Tuning a minibinder against Wag31, one side chain at a time

The target is the cell wall synthesis protein Wag31 from Amycolatopsis: MAVSAADVLTIQFHRAPIGTRGYNEADVDKFLDRIAKTLDGEEHLTAAQVHEVSFGRPALGKRGYDQQEVDAFLRQVESTLAEREGWTPHSTNAYIAPALEHTHSRKSLWRRVRS

The starting design is a helical minibinder of 94 residues: GAEEIRRMIEEIKRILKEVKDGKDPKEVMNEVRRFIKKYQGNKDARRNLEDLDRFIRNMKANPGMSPEQLRMRMIRFLERIERQLKKILKELEQ

This is the structural model for those sequences.
């Protein structure tokens, strides 16, 4: 299911449950704005960059956005960007290390030279 | 054509300034509805007007949003509309 820039700017997240840490609201909001601009062709975030993004802790005294909700939405964004890039998700190569947090995406110096 | 898109951009800029200056979000939403109705026949901006209408309906349907959250959301969405209209204007002037 593809995500539109309008969807990104409309999405609403609940606060993190009491007693848990959410994601810093400003960090998430700033990234969502970049996603919307990318979907509009004004910026160039990649599916890999969405996959690897991290957010800070909420401001003191705030609970932040619910992590599960943000993560679920970003998975939809990642799928949308991957489809635009002409990449299949790495499902066929998932055994290499997609589950390891320290694994990072690398792109060739020549973006999209040959498909 | 291009002249109508220019007027739309000027109106969106004015509405944005009002939101940023603290105008009541409910009043701003009424202004946005009047904007949509005024320009509903414009085929160049049809998708943007549909997106804006959907956004307004969505914001009204969510009673849990604070006025400050609503203000921030409106600013971001209207800023996008302005950028999209500027792209349309650029294409029409080629």
């Amino acid at each position: 299911m593809a995500v539109s820039a309008a969807d990104v700017l409309t999405i609403q997240f609940h606060r993190a449950p009491i007693g848990t840490r959410g994601y810093n609201e400003a960090d998430v909001d700033k990234f969502l704005d970049r996603i919307a601009k990318t979907l509009d062709g004004e910026e160039h975030l990649t599916a890999a960059q969405v996959h690897e993004v991290s957010f800070g802790r909420p401001a003191l005294g705030k609970r932040g956005y619910d992590q599960q909700e943000v993560d679920a939405f970003l998975r939809q964004v990642e799928s949308t960007l991957a489809e635009r890039e002409g990449w299949t998700p790495h499902s066929t190569n998932a055994y290499i290390a997609p589950a390891l947090e320290h694994t990072h995406s690398r792109k060739s110096l020549w973006r999209r030279v040959r498909s | 054509g291009a002249e109508e898109i220019r007027r739309m951009i000027e109106e969106i800029k004015r509405i944005l300034k009002e939101v940023k200056d603290g105008k009541d979000p409910k009043e701003v939403m009424n202004e946005v509805r009047r904007f949509i109705k005024k320009y509903q026949g414009n085929k160049d901006a049809r998708r943007n007007l549909e997106d804006l209408d959907r956004f307004i309906r969505n914001m009204k349907a969510n009673p849990g949003m604070s006025p400050e959250q609503l203000r921030m959301r409106m600013i971001r969405f209207l800023e996008r509309i302005e950028r999209q209209l500027k792209k349309i204007l650029k294409e029409l002037e080629q």

The site on Wag31 runs from a short helix carrying Ala6, Leu9 and Thr10 into a loop at Ile11 and Gln12. Alongside lies a highly charged helix with Asp29, Lys30, Asp33, Lys37 and Asp40, followed by Glu42 in another loop. The binder meets this surface mainly with its third and fourth helices. Every structure and outcome described here comes from computational prediction, not measurement. Each round makes one mutation in the working design, the highest-ranked variant so far.

Round 1 changes arginine 73 to valine in the binder's fourth helix, where the arginine hydrogen bonds to the backbone of target Ile11. The variant ranks far worse. It has no reliable placement on Wag31, plausibly because valine's short hydrocarbon side chain cannot supply that bond.

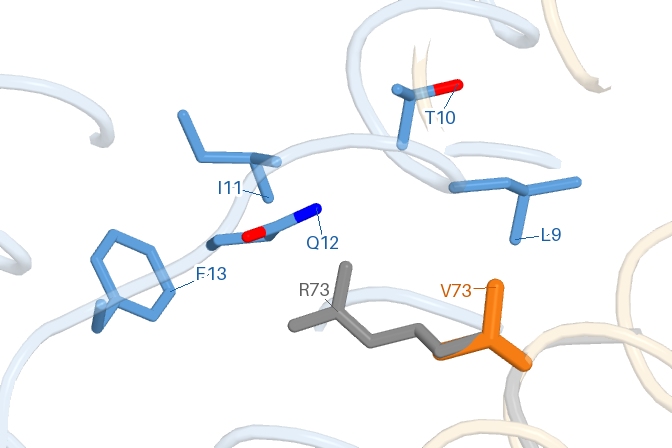
Arginine 73 (gray) to valine (orange), overlaid on the earlier pose, with target residues Leu9 through Phe13 in blue. Only one of the repeated predictions is pictured each time, with dashes for its possible hydrogen bonds; the text follows the consensus of the predictions, so the two can differ.

Round 2 mutates arginine 83 to tyrosine. Farther along the same helix, this arginine lies against target Glu42 and forms a salt bridge with it. Predicted affinity is far lower, and no convincing complex emerges. A neutral ring is probably a poor substitute for a positive charge beside this acidic loop.

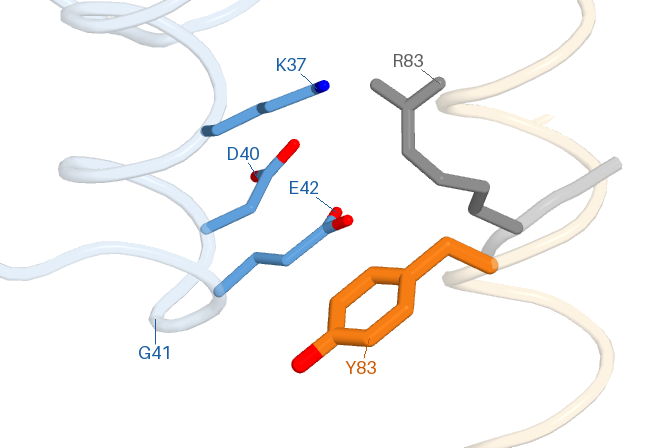
Arginine 83 to tyrosine, near target Lys37, Asp40 and Glu42.

Round 3 takes lysine 87 to arginine. The lysine, also on the fourth helix, hydrogen bonds to the backbone of target Asp40 and pairs with Glu42. This design ranks far worse, and its position on the target becomes uncertain. Since the charge is preserved, the contacts offer no clear explanation.

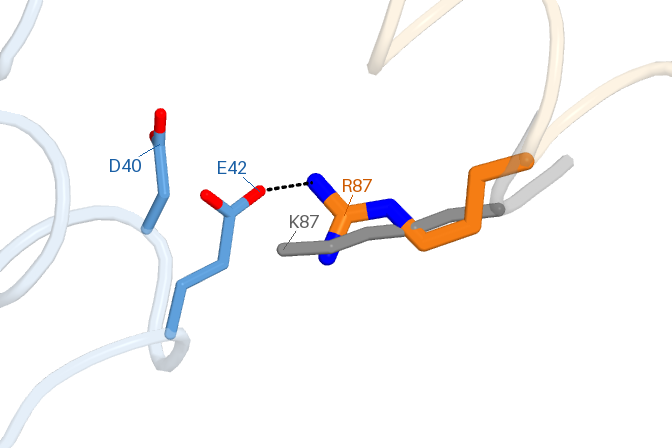
Lysine 87 to arginine, with target Asp40 and Glu42.

Round 4 tries arginine 73 to lysine, again replacing the partner of target Ile11's backbone. The result ranks far worse. Lysine bonds to the backbone of target Leu9 instead, and the binder shifts: its third helix gains contacts with target Ala6 and Thr10, while its Arg80 leaves target Ala5 and Leu9. Positive charge alone seems insufficient here.

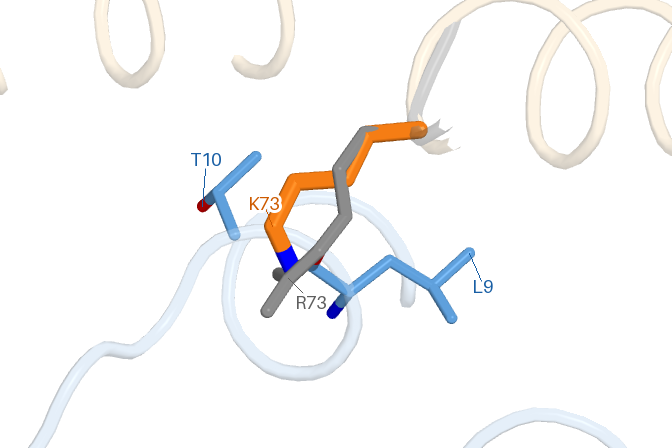
Arginine 73 to lysine by target Leu9 and Thr10, with the old binder overlaid on the new pose.

Round 5 changes arginine 76 to phenylalanine, at a fourth-helix position that only grazes target Leu9 and Asp29. Predicted affinity is far higher, and this becomes the working design. The ring rests against target Asp29, Lys30 and Asp33. Binder Met72 and Arg73 also settle against Asp29, and Arg73 adds a hydrogen bond to the backbone of target Leu9. Even charged residues have hydrocarbon stems, which probably give the flat ring a surface to cover.

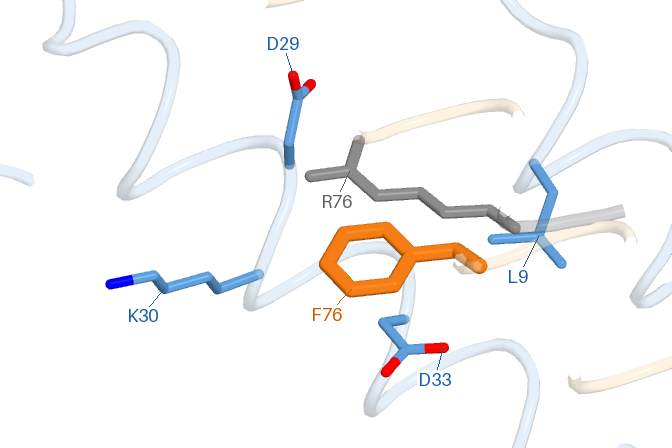
Arginine 76 to phenylalanine, with target Leu9, Asp29, Lys30 and Asp33.

Round 6 mutates arginine 73 to alanine. The arginine now hydrogen bonds to the target at Tyr65 and the backbones of Leu9 and Ile11, and forms a salt bridge with Asp29. The variant ranks far worse, with no dependable binding arrangement. The likely cause is that a methyl group can replace none of these polar links.

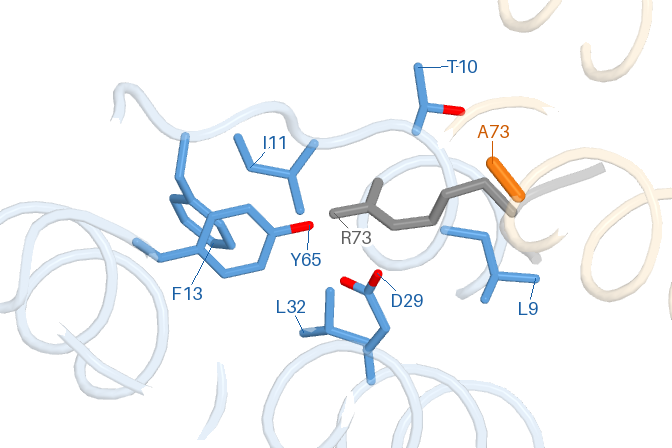
Arginine 73 to alanine, overlaid on the earlier pose among target Leu9, Ile11, Asp29 and Tyr65.

Round 7 takes phenylalanine 76 to histidine, exchanging the ring that covers target Asp29, Lys30 and Asp33. Predicted affinity is far lower, and the binder cannot be placed with confidence. Histidine is aromatic too, but may be too small and polar for this patch.

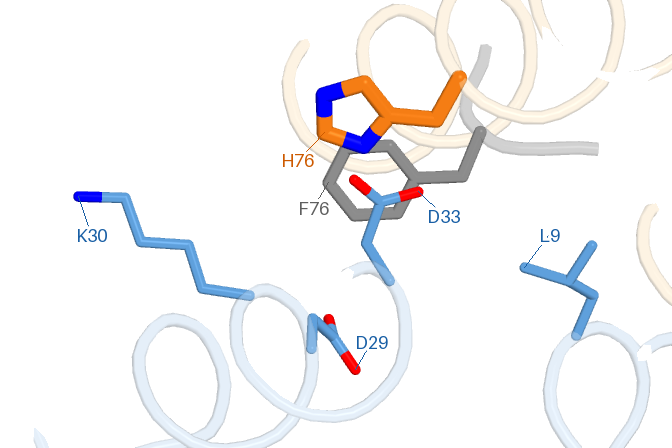
Phenylalanine 76 to histidine, near target Leu9, Asp29, Lys30 and Asp33.

Round 8 changes arginine 80 to isoleucine. From the fourth helix, the arginine touches target Ala5 and Leu9 and makes a salt bridge with Asp40. This variant ranks far worse and yields no trustworthy pose. Isoleucine might suit the nonpolar neighbors, but it offers the aspartate no partner.

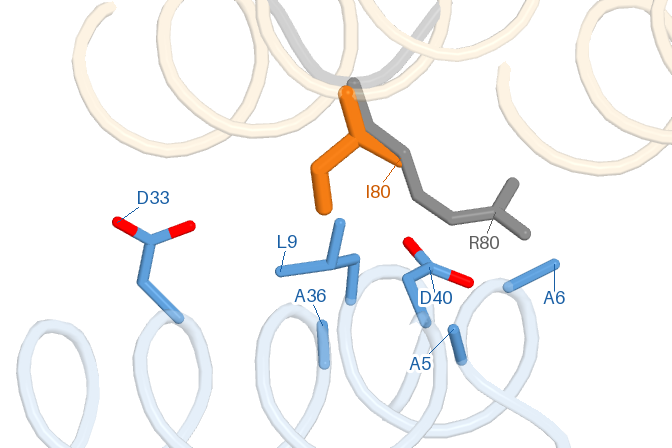
Arginine 80 to isoleucine, overlaid on the earlier pose beside target Ala5, Leu9 and Asp40.

Round 9 tries arginine 80 to histidine, with the same contacts to target Ala5, Leu9 and Asp40 in play. It ranks better and joins Phe76 in the working design. Histidine keeps the Leu9 contact and hydrogen bonds to Asp40. Binder Arg83 moves its salt bridge from target Glu42 to Asp40 and escapes a close approach to the positive charge of target Lys37, while binder Met72 loses touch with target Asp29. The compact ring may satisfy Asp40 while leaving room for Arg83 to share it.

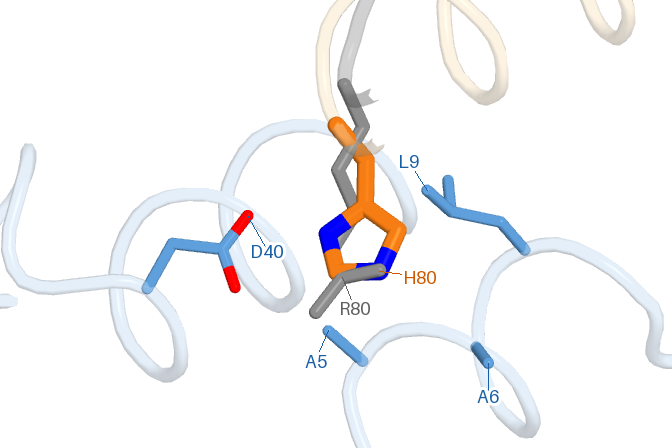
Arginine 80 to histidine, with target Ala5, Ala6, Leu9 and Asp40.

Round 10 repeats arginine 73 to valine in this new setting, where the arginine links target Leu9, Ile11, Asp29 and Tyr65. Predicted affinity is again far lower, with no well-defined complex. The gains at binder positions 76 and 80 apparently cannot make up for losing this network.

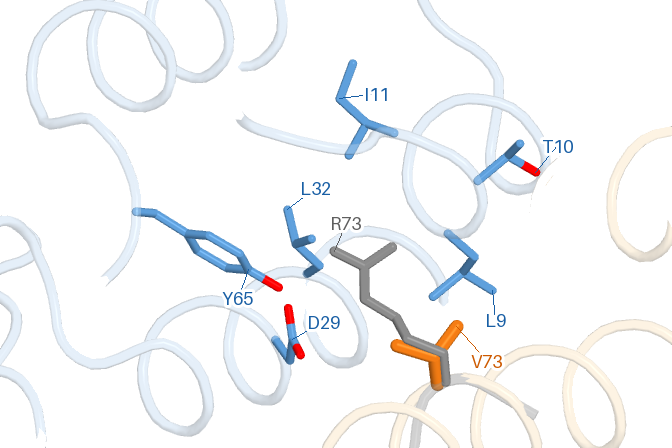
Arginine 73 to valine, overlaid on the earlier pose among target Leu9, Ile11, Asp29 and Tyr65.

Round 11 mutates arginine 54 to alanine on the third helix, where the arginine forms a salt bridge with target Asp7. The ranking hardly moves, so the working design stays. Alanine makes no lasting contact, while binder Asn58 gains a hydrogen bond to target Gln12. Either the bridge contributes little or the new bond offsets its loss.

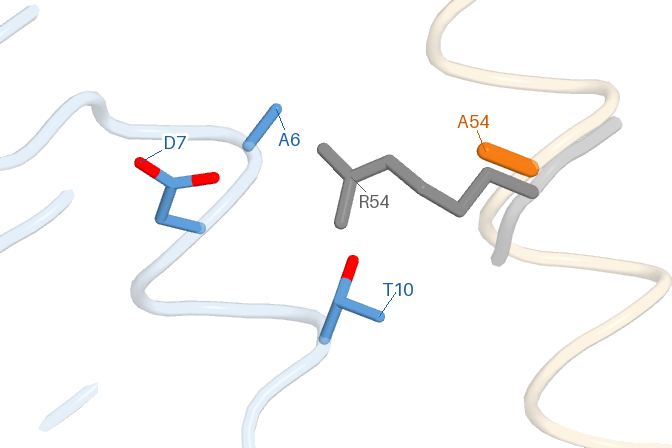
Arginine 54 to alanine, near target Ala6, Asp7 and Thr10.

Round 12 changes asparagine 58 to valine. This third-helix residue leans on target Thr10 and has a backbone hydrogen bond with Gln12. Predicted affinity is about the same, and the mutation is not kept. Valine touches both residues, though binder Met59 and Gln69 lose their packing against target Gln12 and Glu25, respectively. Simple packing seems to serve about as well here as a polar group.

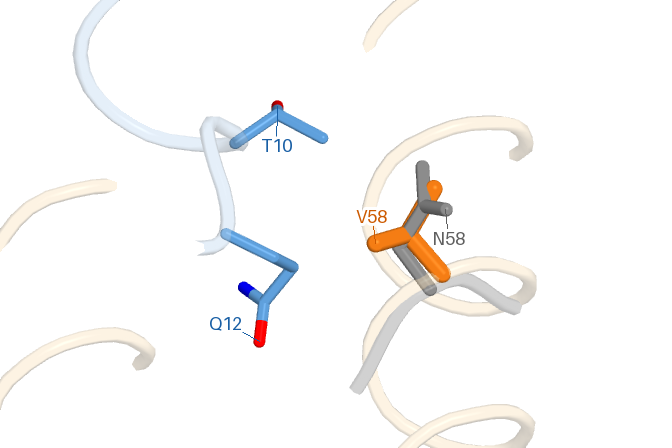
Asparagine 58 to valine, with target Thr10 and Gln12.

Round 13 takes lysine 87 to glutamine. By now the lysine bonds to the backbone of target Asp40 but lacks its original bridge to Glu42. The variant ranks about level and is set aside. Glutamine has no persistent contact, suggesting that the bond is dispensable in this design and leaving arginine's earlier result unexplained.

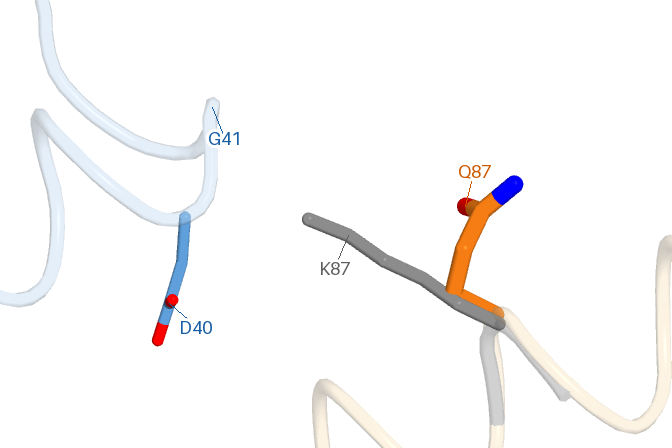
Lysine 87 to glutamine, beside target Asp40 and Gly41.

Round 14 mutates histidine 80 to aspartate, replacing the ring that touches target Leu9 and bonds to Asp40. It ranks far worse, and no reliable pose is found. Repulsion is a likely reason, since the mutation puts a negative charge next to the target's aspartate.

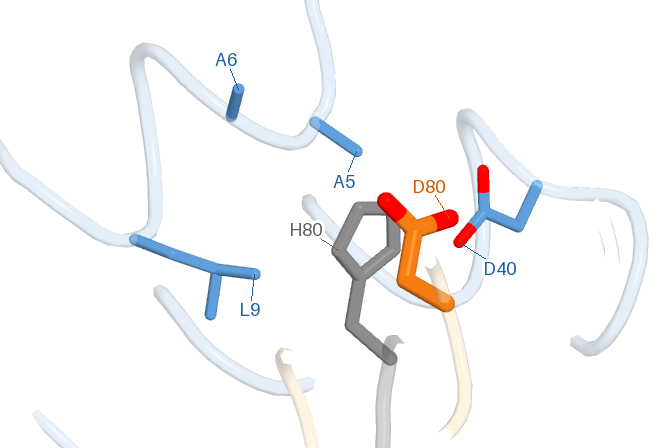
Histidine 80 to aspartate, near target Ala5, Ala6, Leu9 and Asp40.

Round 15 changes glutamine 69 to methionine. Early in the fourth helix, the glutamine contacts target Glu25 and hydrogen bonds to Tyr65. Predicted affinity is essentially unchanged, and the working design stands. Methionine keeps the Glu25 contact without the bond, so that bond probably adds little.

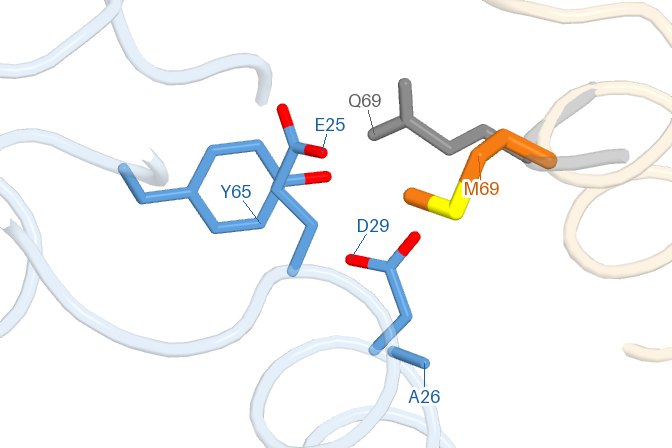
Glutamine 69 to methionine, with target Glu25, Ala26, Asp29 and Tyr65.

Round 16 tries aspartate 51 to asparagine, where the third helix meets target Ala6. The two designs rank about equally, and aspartate stays. Asparagine makes the same contact, as might be expected of a similar shape facing an uncharged methyl group.

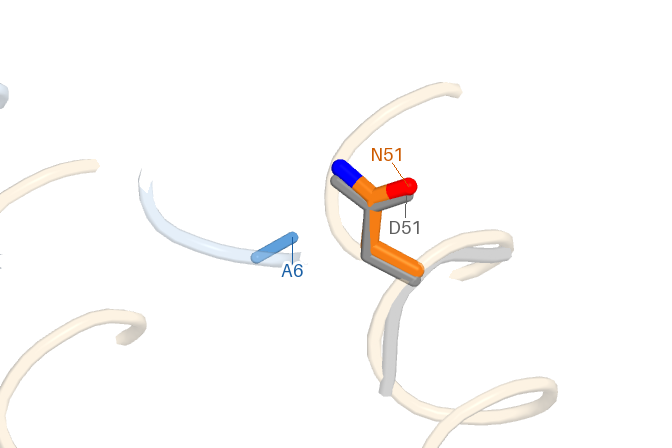
Aspartate 51 to asparagine, beside target Ala6.

Round 17 mutates phenylalanine 76 to leucine, at the contact with target Asp29, Lys30 and Asp33. Predicted affinity is far lower. Leucine reaches target Leu9 and Asp33 but no longer covers Asp29 or Lys30, and binder Arg83 stops packing against target Asp40. Hydrophobicity without the ring's breadth appears inadequate.

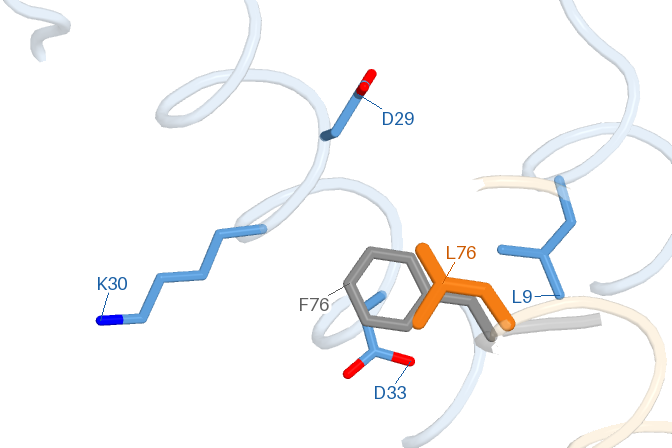
Phenylalanine 76 to leucine, with target Leu9, Asp29, Lys30 and Asp33.

Round 18 changes phenylalanine 77 to valine. This fourth-helix ring sits against target Ala6 and Leu9. The variant ranks far worse. Valine only brushes Leu9, binder Arg73 loses its bond to that residue's backbone, and binder Met59 parts from target Gln12. Binder Asn58 trades packing on target Thr10 for a bond to its backbone. The smaller side chain probably leaves a gap that unsettles nearby contacts.

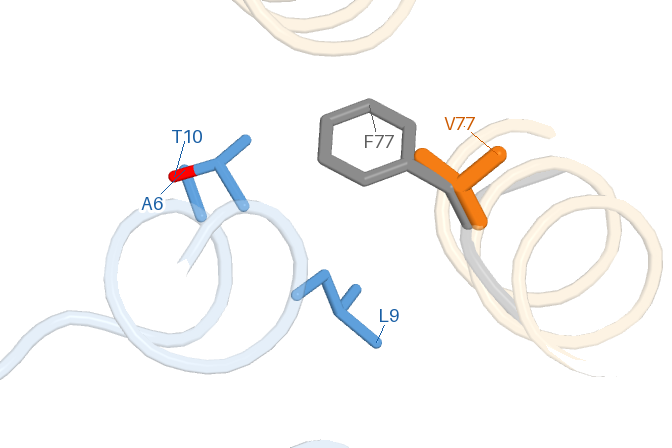
Phenylalanine 77 to valine, near target Ala6, Leu9 and Thr10.

The best design overall comes from round 9 and carries arginine 76 to phenylalanine and arginine 80 to histidine. It ranks far better than the start, and its interface is predicted with confidence.

Its sequence is: GAEEIRRMIEEIKRILKEVKDGKDPKEVMNEVRRFIKKYQGNKDARRNLEDLDRFIRNMKANPGMSPEQLRMRMIFFLEHIERQLKKILKELEQ

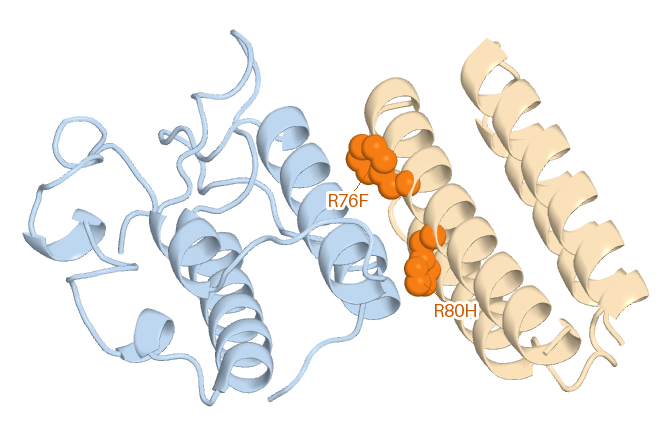
The final complex, with Wag31 in pale blue, the binder in pale orange and its Phe76 and His80 side chains as orange spheres.

The predictions favor a binder anchored by its fourth helix. Position 73 wants arginine, whose forked tip can engage the target's backbone along with Asp29 and Tyr65. Positions 76 and 77 want broad hydrophobic rings, with one phenylalanine over target Asp29, Lys30 and Asp33 and the other over Ala6 and Leu9. Position 80 wants a side chain that touches target Leu9 and can donate a hydrogen bond to Asp40, with histidine the best of those tried. Arginine at 83 suits the target's acidic Asp40 and Glu42.

Binder positions 51, 54, 58 and 69 each tolerate the one substitution tried, and 87 accepts glutamine in the improved design, although arginine there fares badly in the starting one. The changes to avoid, on these predictions, are lysine or small residues at 73, histidine, leucine or arginine at 76, valine at 77, isoleucine or a negative charge at 80, and tyrosine at 83.